# Designing a nanobody against a Microvirga DUF6894 protein

Our target is the DUF6894 domain-containing protein from Microvirga: MRCYFHLVNSHETIPDDVGIEVTDLTTAKDHALQAIEDIREEAIQLGASWQGWRLDIVDPSGNILLSIPLDPPLHSVGSFWKN

Our starting nanobody, numbered sequentially along the chain, is: QVQLQESGGGSVQAGGSLKLSCAASGRTLSTYSVGWFRQAPGQDREFVATISKRGRTIYADSVKGRFTISRDNAKNTGYLQMNSLKPEDTAVYYCAAGKYGILIFSPKDTYWGQGTQVTVSS

Predicted starting complex, target first:
């Protein structure tokens, strides 16, 4: 399956123009989590913020398969609203 | 603007090896993720491998264990070492420099090389 990885906030989208072929959504999610970690580590080094941004995993038809926030929760104990 | 030039393509027999280079000019590669993609005739461009600014790598399943992406920021060059080559690896290989992390190659902020032909005969 082909997946695209878009960076999105309430105002804009930074689209992935190429995408990658993956065997399943679990593999796509693993790649996305590595990309998010990489983006967050760079932001810390540069003093930049991706607050309010998410990474959307999208199929060729434009359907959002998964949406993962870039900004970590400060503390999350017992909250099922964040699932 | 960054300009990218691939080299190191050619013809080899199955089981052989090639090392592709992606030389950058105009700007330093150190501020970009580097990706390798390939395209066979009549097919969509296929992801092969990427390396982030920090050295994190992601590989397509079809090449994992056979290909190694690397970068040398002092030489302003990215590399793709291709081992155990198969006929299905035959394609034009493209280098890309992307601004937004290891997986996001946006139309506005991605720079592409012209491509280098790799041909693997059985």
């Amino acid at each position: 399956m082909r997946c695209y990885f878009h960076l999105v906030n309430s105002h804009e989208t930074i689209p992935d123009d190429v995408g990658i072929e993956v065997t399943d959504l679990t593999t796509a999610k693993d790649h996305a989590l590595q990309a998010i970690e990489d983006i967050r580590e760079e932001a810390i080094q540069l003093g930049a913020s991706w607050q309010g941004w998410r990474l959307d995993i999208v199929d060729p038809s434009g359907n959002i398969l998964l949406s993962i926030p870039l900004d970590p929760p400060l503390h999350s104990v017992g909250s099922f609203w964040k699932n | 603007q960054v300009q990218l030039q691939e080299s190191g393509g050619g013809s080899v027999q199955a089981g052989g090896s090639l090392k592709l280079s992606c030389a950058a000019s105009g700007r330093t590669l150190s501020t970009y993720s580097v990706g390798w993609f390939r395209q066979a005739p009549g097919q969509d461009r296929e992801f092969v491998a990427t390396i982030s600014k920090r050295g994190r790598t992601i590989y397509a399943d079809s090449v994992k264990g056979r290909f190694t992406i690397s970068r040398d920021n002092a030489k302003n060059t990215g590399y793709l070492q291709m081992n155990s080559l198969k006929p299905e690896d035959t394609a034009v290989y493209y280098c890309a420099a992307g601004k937004y992390g290891i997986l996001i190659f946006s139309p506005k902020d991605t720079y592409w090389g012209q491509g280098t032909q790799v041909t693997v005969s059985s």

The structures and binding effects that follow are model predictions, not experimental findings.

## 1. Positions 28, 53 and 109

We evaluate threonine 28 to serine, lysine 53 to arginine and aspartate 109 to asparagine together, and the predicted effect on binding is unfavorable. In CDR2, Arg53 trades lysine's salt bridge with target Glu42 for a hydrogen bond to Gln45. The other two positions make no steady contact. Meanwhile CDR3 loosens: Ile104 leaves target Asp16, and Phe105 loses its backbone hydrogen bond with target Asp17.

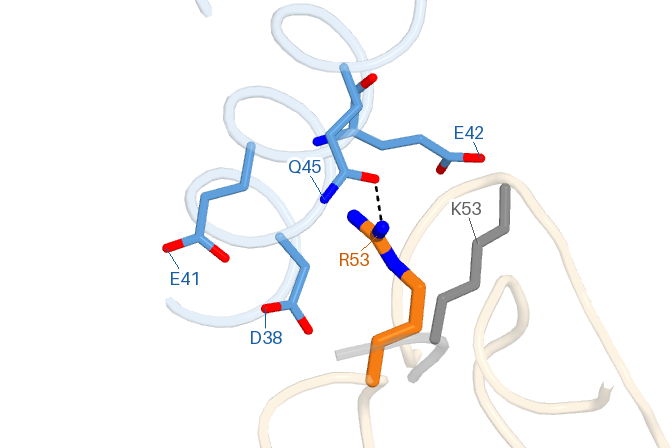
Lysine 53 to arginine near target Asp38, Glu41, Glu42 and Gln45, with the old side chain gray, the new one orange and target residues blue. The close-ups each come from a single predicted structure, whose polar contacts are dashed; the text follows the consensus of the predictions, so the two can differ.

## 2. Positions 53 and 109

For just lysine 53 to arginine and aspartate 109 to asparagine, predicted affinity is down. This time the salt bridge to target Glu42 survives, and binder Leu103 gains contact with target Ile20. Yet the same CDR3 contacts disappear, which may be the real cost. We keep the starting design.

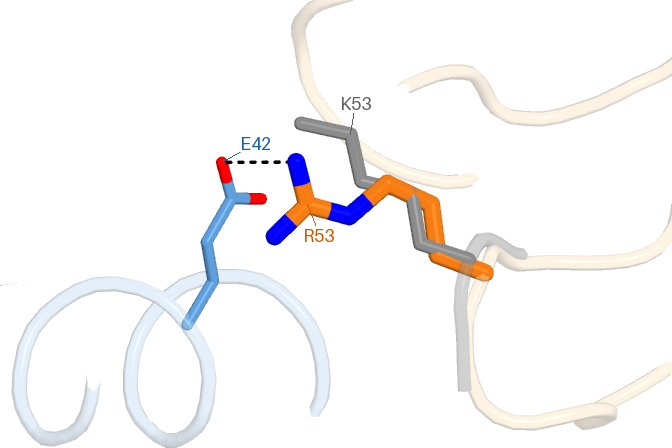
Lysine 53 to arginine beside target Glu42.

## 3. Positions 101 and 106

Were the binder to take on glycine 101 to leucine and serine 106 to valine, we would expect a large loss of binding. The model cannot place this variant reliably. Gly101 normally grazes target Asp38 and Ile39, and Ser106 grazes target Ile14 and Pro15. Either replacement could crowd its site.

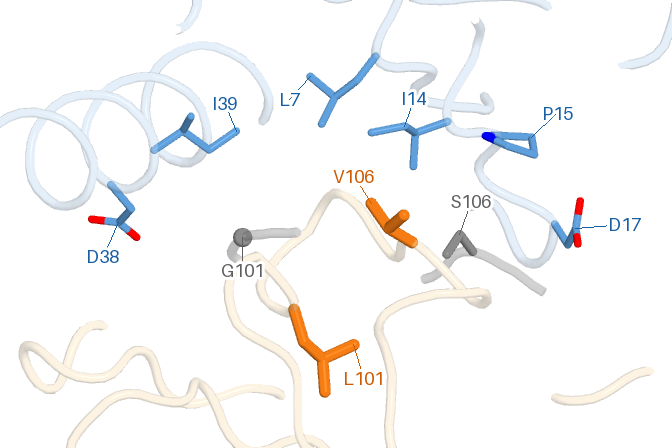
Glycine 101 to leucine and serine 106 to valine, with target Ile14, Pro15, Asp38 and Ile39.

## 4. Position 101

In silico, glycine 101 to arginine should lower affinity sharply. This change alone leaves us without a trustworthy complex. You might expect arginine to welcome target Asp38, but perhaps there is no room against the helix, or the loop needs glycine's flexibility.

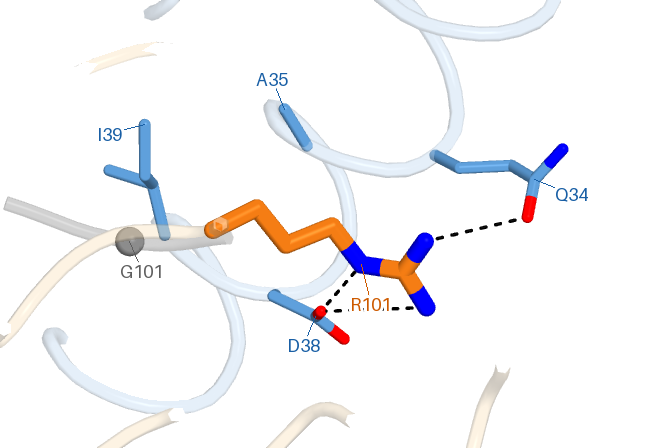
Glycine 101 to arginine near target Gln34, Ala35, Asp38 and Ile39.

## 5. Position 52

Against the working design, serine 52 to glycine is predicted to win on binding. Notice that we give up a hydrogen bond to target Asp38. In return, binder Arg56 packs against Asp38 and hydrogen-bonds to target Gln34, while binder Ile102 also reaches Gln34. Removing the side chain plausibly lets its neighbors settle onto the helix. We carry Gly52 forward.

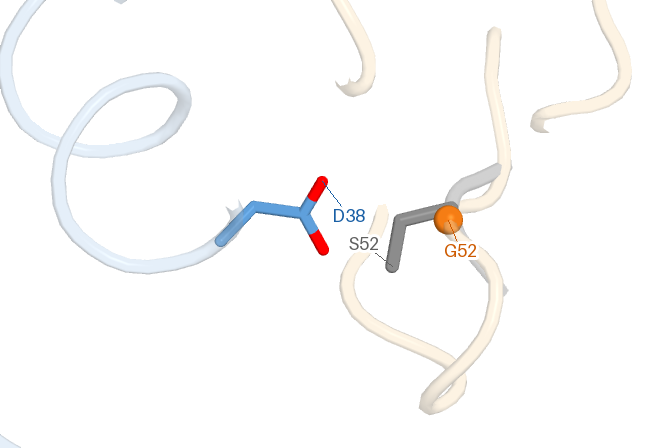
Serine 52 to glycine beside target Asp38.

## 6. Positions 52, 102 and 105

With glycine 52 to tyrosine, isoleucine 102 to arginine and phenylalanine 105 to tyrosine, the binder is predicted to bind far less tightly. No dependable arrangement emerges. Tyrosine puts bulk where we just removed some, and arginine puts charge where Ile102 lay against target Gln34, Ala35 and Asp38. Both are suspects, though we cannot clear Tyr105.

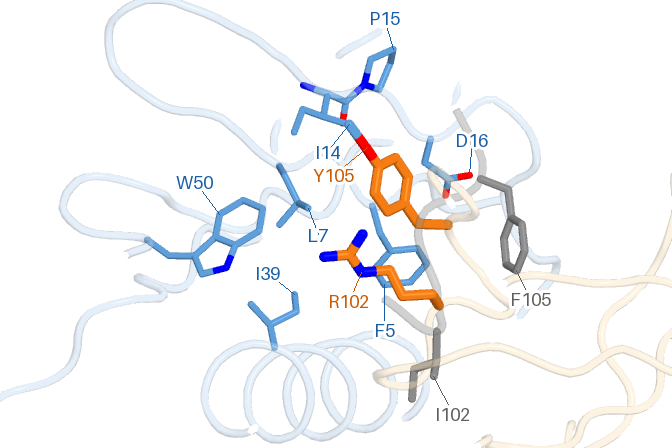
Phenylalanine 105 to tyrosine and isoleucine 102 to arginine, with target Phe5, Leu7, Ile14 and Ile39.

## 7. Position 53

We evaluate lysine 53 to arginine alone, and the predicted effect is about neutral. Arginine still rests against target Glu42, though without the salt bridge. That hints that Asn109 caused the earlier losses, although position 52 now differs too. Lys53 stays.

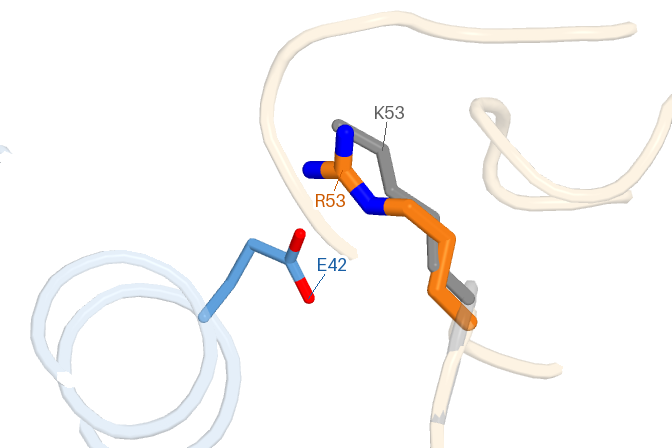
Lysine 53 to arginine next to target Glu42.

## 8. Positions 100, 103 and 104

For tyrosine 100 to glutamine, leucine 103 to tyrosine and isoleucine 104 to arginine, predicted affinity is steeply down. The binder has no convincing placement. The original CDR3 residues together cover a largely hydrophobic target patch, including Phe5, Leu7, Ile14, Ile20 and Ala35. Adding so much polarity and bulk at once probably spoils that fit.

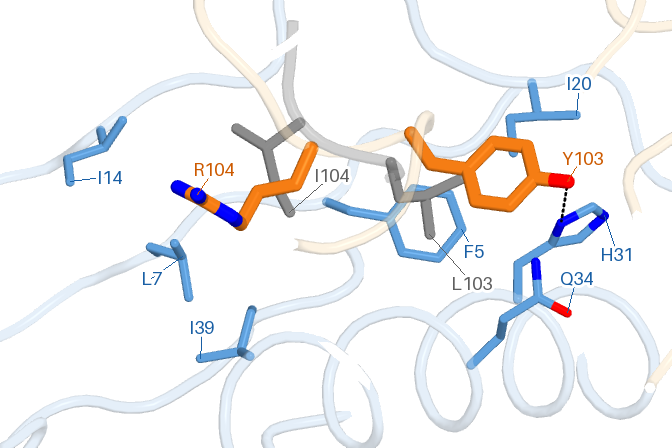
Leucine 103 to tyrosine and isoleucine 104 to arginine, with target Phe5, Leu7, Ile20 and His31.

## 9. Positions 56, 58 and 101

Were we to change arginine 56 to lysine, isoleucine 58 to leucine and glycine 101 to arginine, the predicted result would be much weaker binding. Again, no reliable complex forms. Arg56 had a salt bridge with target Glu41, and Ile58 lay against target His31 and Gln34. But Arg101 was disruptive alone, so we learn little about the two conservative changes.

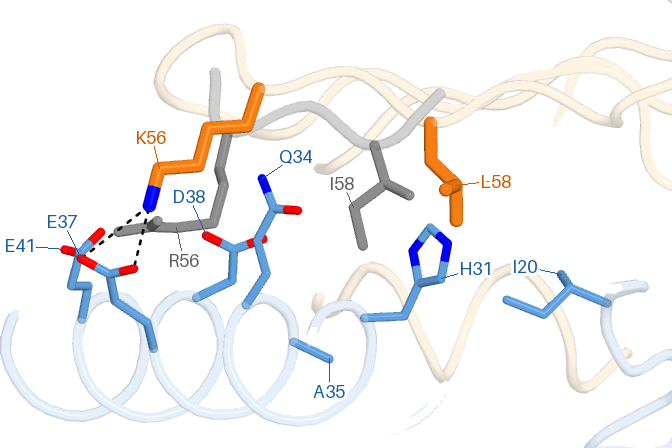
Arginine 56 to lysine and isoleucine 58 to leucine, with target His31, Gln34, Glu37 and Glu41.

## 10. Positions 52, 103 and 110

In silico, glycine 52 to serine, leucine 103 to alanine and threonine 110 to serine should greatly lower affinity. The binder's placement becomes uncertain. The starting design accommodated Ser52, and Thr110 makes no steady contact, so suspicion falls on Ala103. It is probably too short to span target Phe5, Ile20, His31 and Ala35 as leucine does.

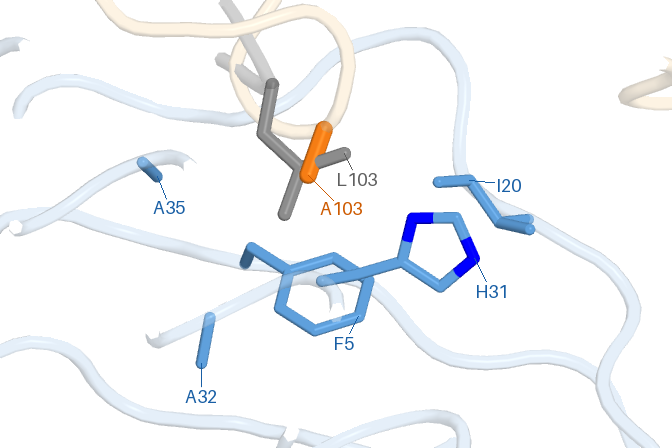
Leucine 103 to alanine among target Phe5, Ile20, His31 and Ala35.

## 11. Positions 104 and 110

Against the working design, isoleucine 104 to serine with threonine 110 to serine likely wins on predicted binding. Isoleucine packed against target Phe5, Leu7 and Asp16, whereas serine only brushes that area. Position 110 still makes no steady contact. The contacts don't explain the gain, though a smaller residue might ease the loop's fit. We keep both changes.

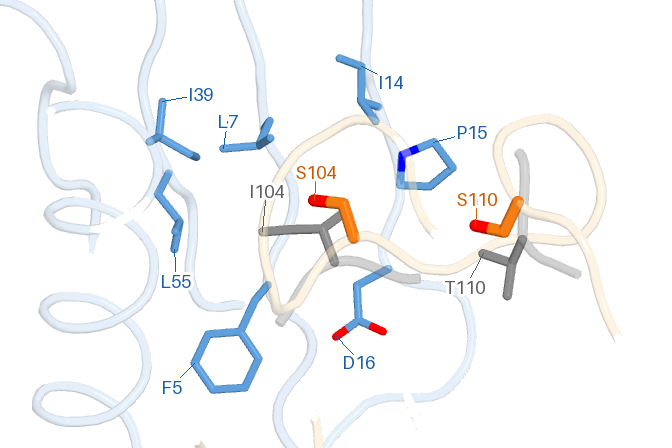
Isoleucine 104 to serine and threonine 110 to serine, with target Phe5, Leu7, Ile14 and Pro15.

## 12. Positions 100, 101 and 104

With tyrosine 100 to glycine, glycine 101 to alanine and serine 104 to asparagine, the binder is expected to bind far less tightly. There are new contacts: Ala101 meets target Leu7 and Ile39, and Asn104 hydrogen-bonds to the target backbone at Phe5 and Ile14. But the ring that covered target Ile14 and Trp50 is gone, a loss that may outweigh them.

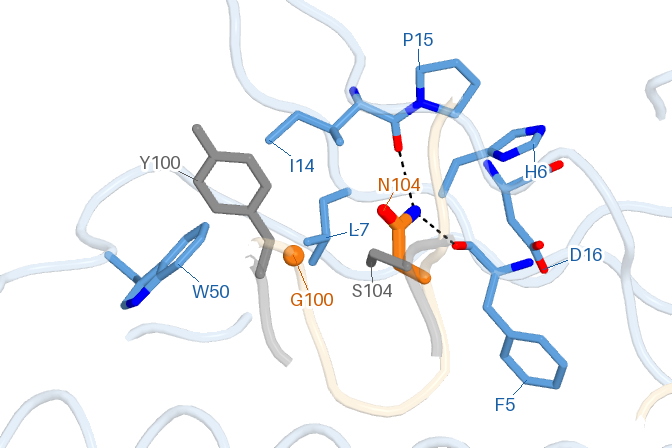
Serine 104 to asparagine and tyrosine 100 to glycine, with target Phe5, Leu7, Ile14 and Trp50.

## 13. Positions 100, 103 and 107

We evaluate tyrosine 100 to tryptophan, leucine 103 to histidine and proline 107 to arginine, and the prediction is strongly unfavorable. Tryptophan makes broad contact, including a hydrogen bond to target Glu42, but the whole binder shifts. His103 sits by target Leu7 and Ile14, away from leucine's site, and Arg107 gives up proline's contact with target Asp17. Binder Lys53 also loses target Glu42, and framework Phe37 loses target Val18. The new contacts apparently cannot compensate.

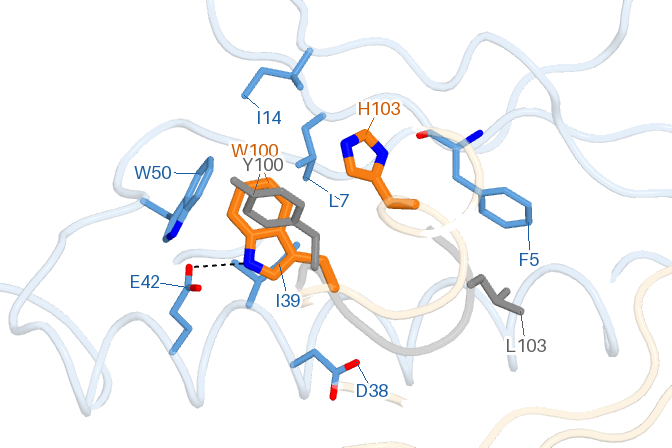
Tyrosine 100 to tryptophan and leucine 103 to histidine, the old binder laid onto the new pose, with target Leu7, Ile14, Glu42 and Trp50.

## 14. Positions 59, 100 and 107

For tyrosine 59 to phenylalanine, tyrosine 100 to phenylalanine and proline 107 to glutamate, predicted affinity is up. Position 59 still just grazes target His31, and Phe100 keeps target Ile14 but loses Trp50. Glu107 replaces proline's packing on target Asp17 with a backbone hydrogen bond. Proline has no amide hydrogen to donate, so replacing it may help, though no change is isolated here. All three join the working design.

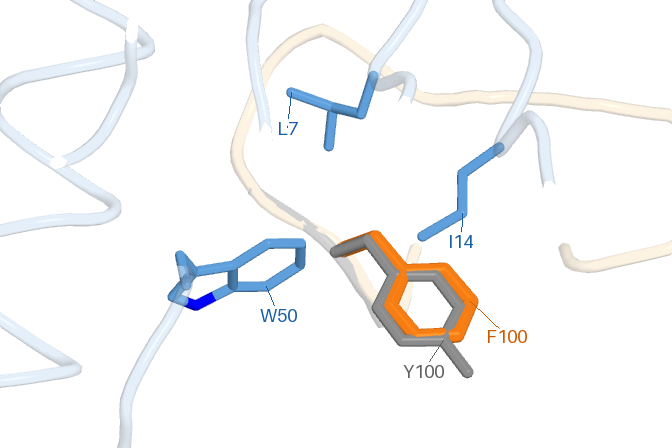
Tyrosine 100 to phenylalanine near target Leu7, Ile14 and Trp50.

## 15. Positions 100 and 104

Were the binder to take on phenylalanine 100 to glutamine and serine 104 to tyrosine, we would predict a large loss of binding. Glutamine hardly reaches target Ile14. Tyrosine settles against target Phe5, His6 and Leu7, but binder Phe105 and Ser106 both lose target Asp17. Filling that space may push the neighboring backbone away.

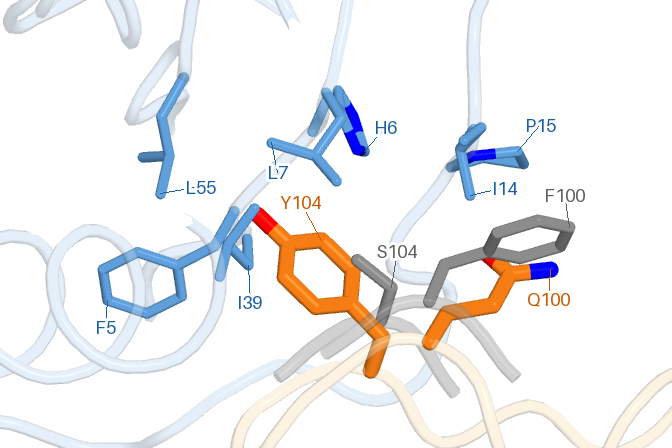
Serine 104 to tyrosine and phenylalanine 100 to glutamine, with target Phe5, His6, Leu7 and Ile14.

## 16. Positions 56, 100 and 101

In silico, arginine 56 to tyrosine, phenylalanine 100 to leucine and glycine 101 to arginine should lower affinity drastically. We get no credible complex. Tyrosine cannot form arginine's salt bridge with target Glu41, and leucine removes the ring beside target Ile14, but Arg101 alone could account for the result.

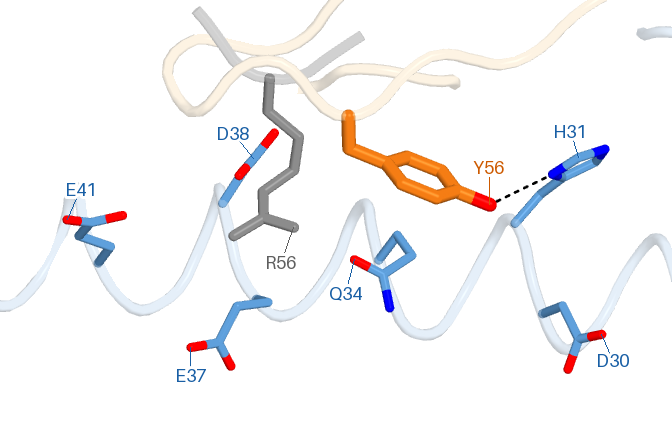
Arginine 56 to tyrosine near target Gln34, Glu37, Asp38 and Glu41.

## 17. Position 105

Against the working design, phenylalanine 105 to histidine is predicted to lose heavily on binding. Histidine hydrogen-bonds to the backbone of target Phe5 and packs against Leu7, Ile14 and Asp16, replacing the backbone pairing with Asp17. The binder shifts, again separating its Phe37 from target Val18 and its Lys53 from target Glu42. So Phe105 may help hold the loop in register.

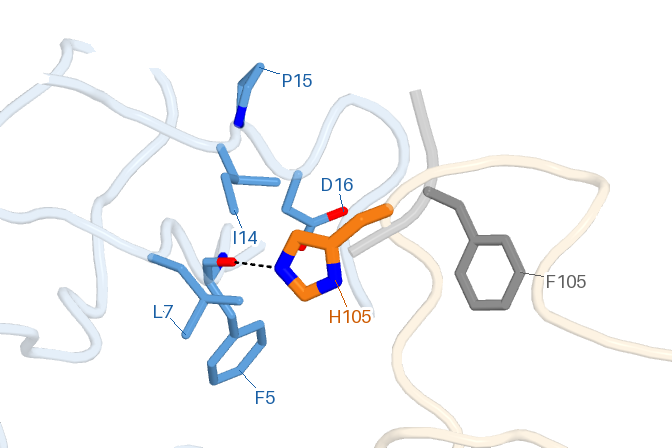
Phenylalanine 105 to histidine among target Phe5, Leu7, Ile14 and Asp16.

## What this target wants

Our best design comes from variant 14: QVQLQESGGGSVQAGGSLKLSCAASGRTLSTYSVGWFRQAPGQDREFVATIGKRGRTIFADSVKGRFTISRDNAKNTGYLQMNSLKPEDTAVYYCAAGKFGILSFSEKDSYWGQGTQVTVSS

It carries Gly52, Phe59, Phe100, Ser104, Glu107 and Ser110. It is predicted to bind far better than the start, with a confidently modelled interface.

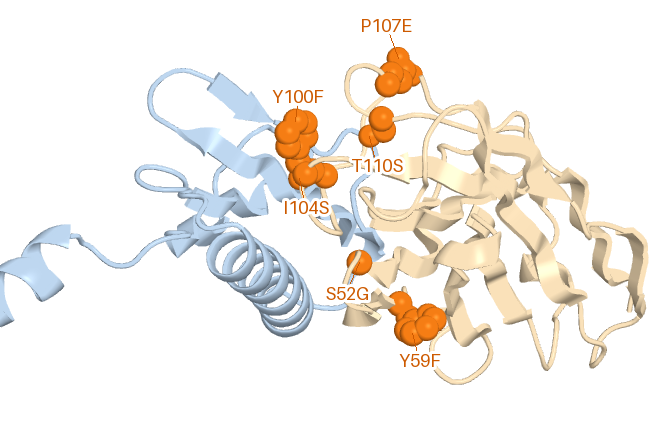
The final complex, with the target pale blue, the binder pale orange and side chains that differ from the start as orange spheres.

Along the target's acidic helix, the predictions favor positive charge in CDR2: binder Lys53 meets Glu42, while Arg54 and Arg56 meet Glu41. They favor glycine at binder position 52, apparently to let the neighbors close in.

The hydrophobic contacts come from binder Ile58 and Ile102 along that helix, Leu103 against target Phe5, His31 and Ala35, and Phe100 against target Ile14. Framework Phe37 and Phe47 cover target Val18 and Ile20. The favored CDR3 keeps positions 101 and 104 small and holds target Asp17 through Phe105, Ser106 and Glu107, largely by backbone hydrogen bonds.

The predictions argue most directly against arginine at 101 and histidine at 105. From combined changes, they also caution against replacing Leu103, losing the ring at 100 or putting bulk at 104. Above all, they favor preserving the overall fit over adding local contacts that shift the binder.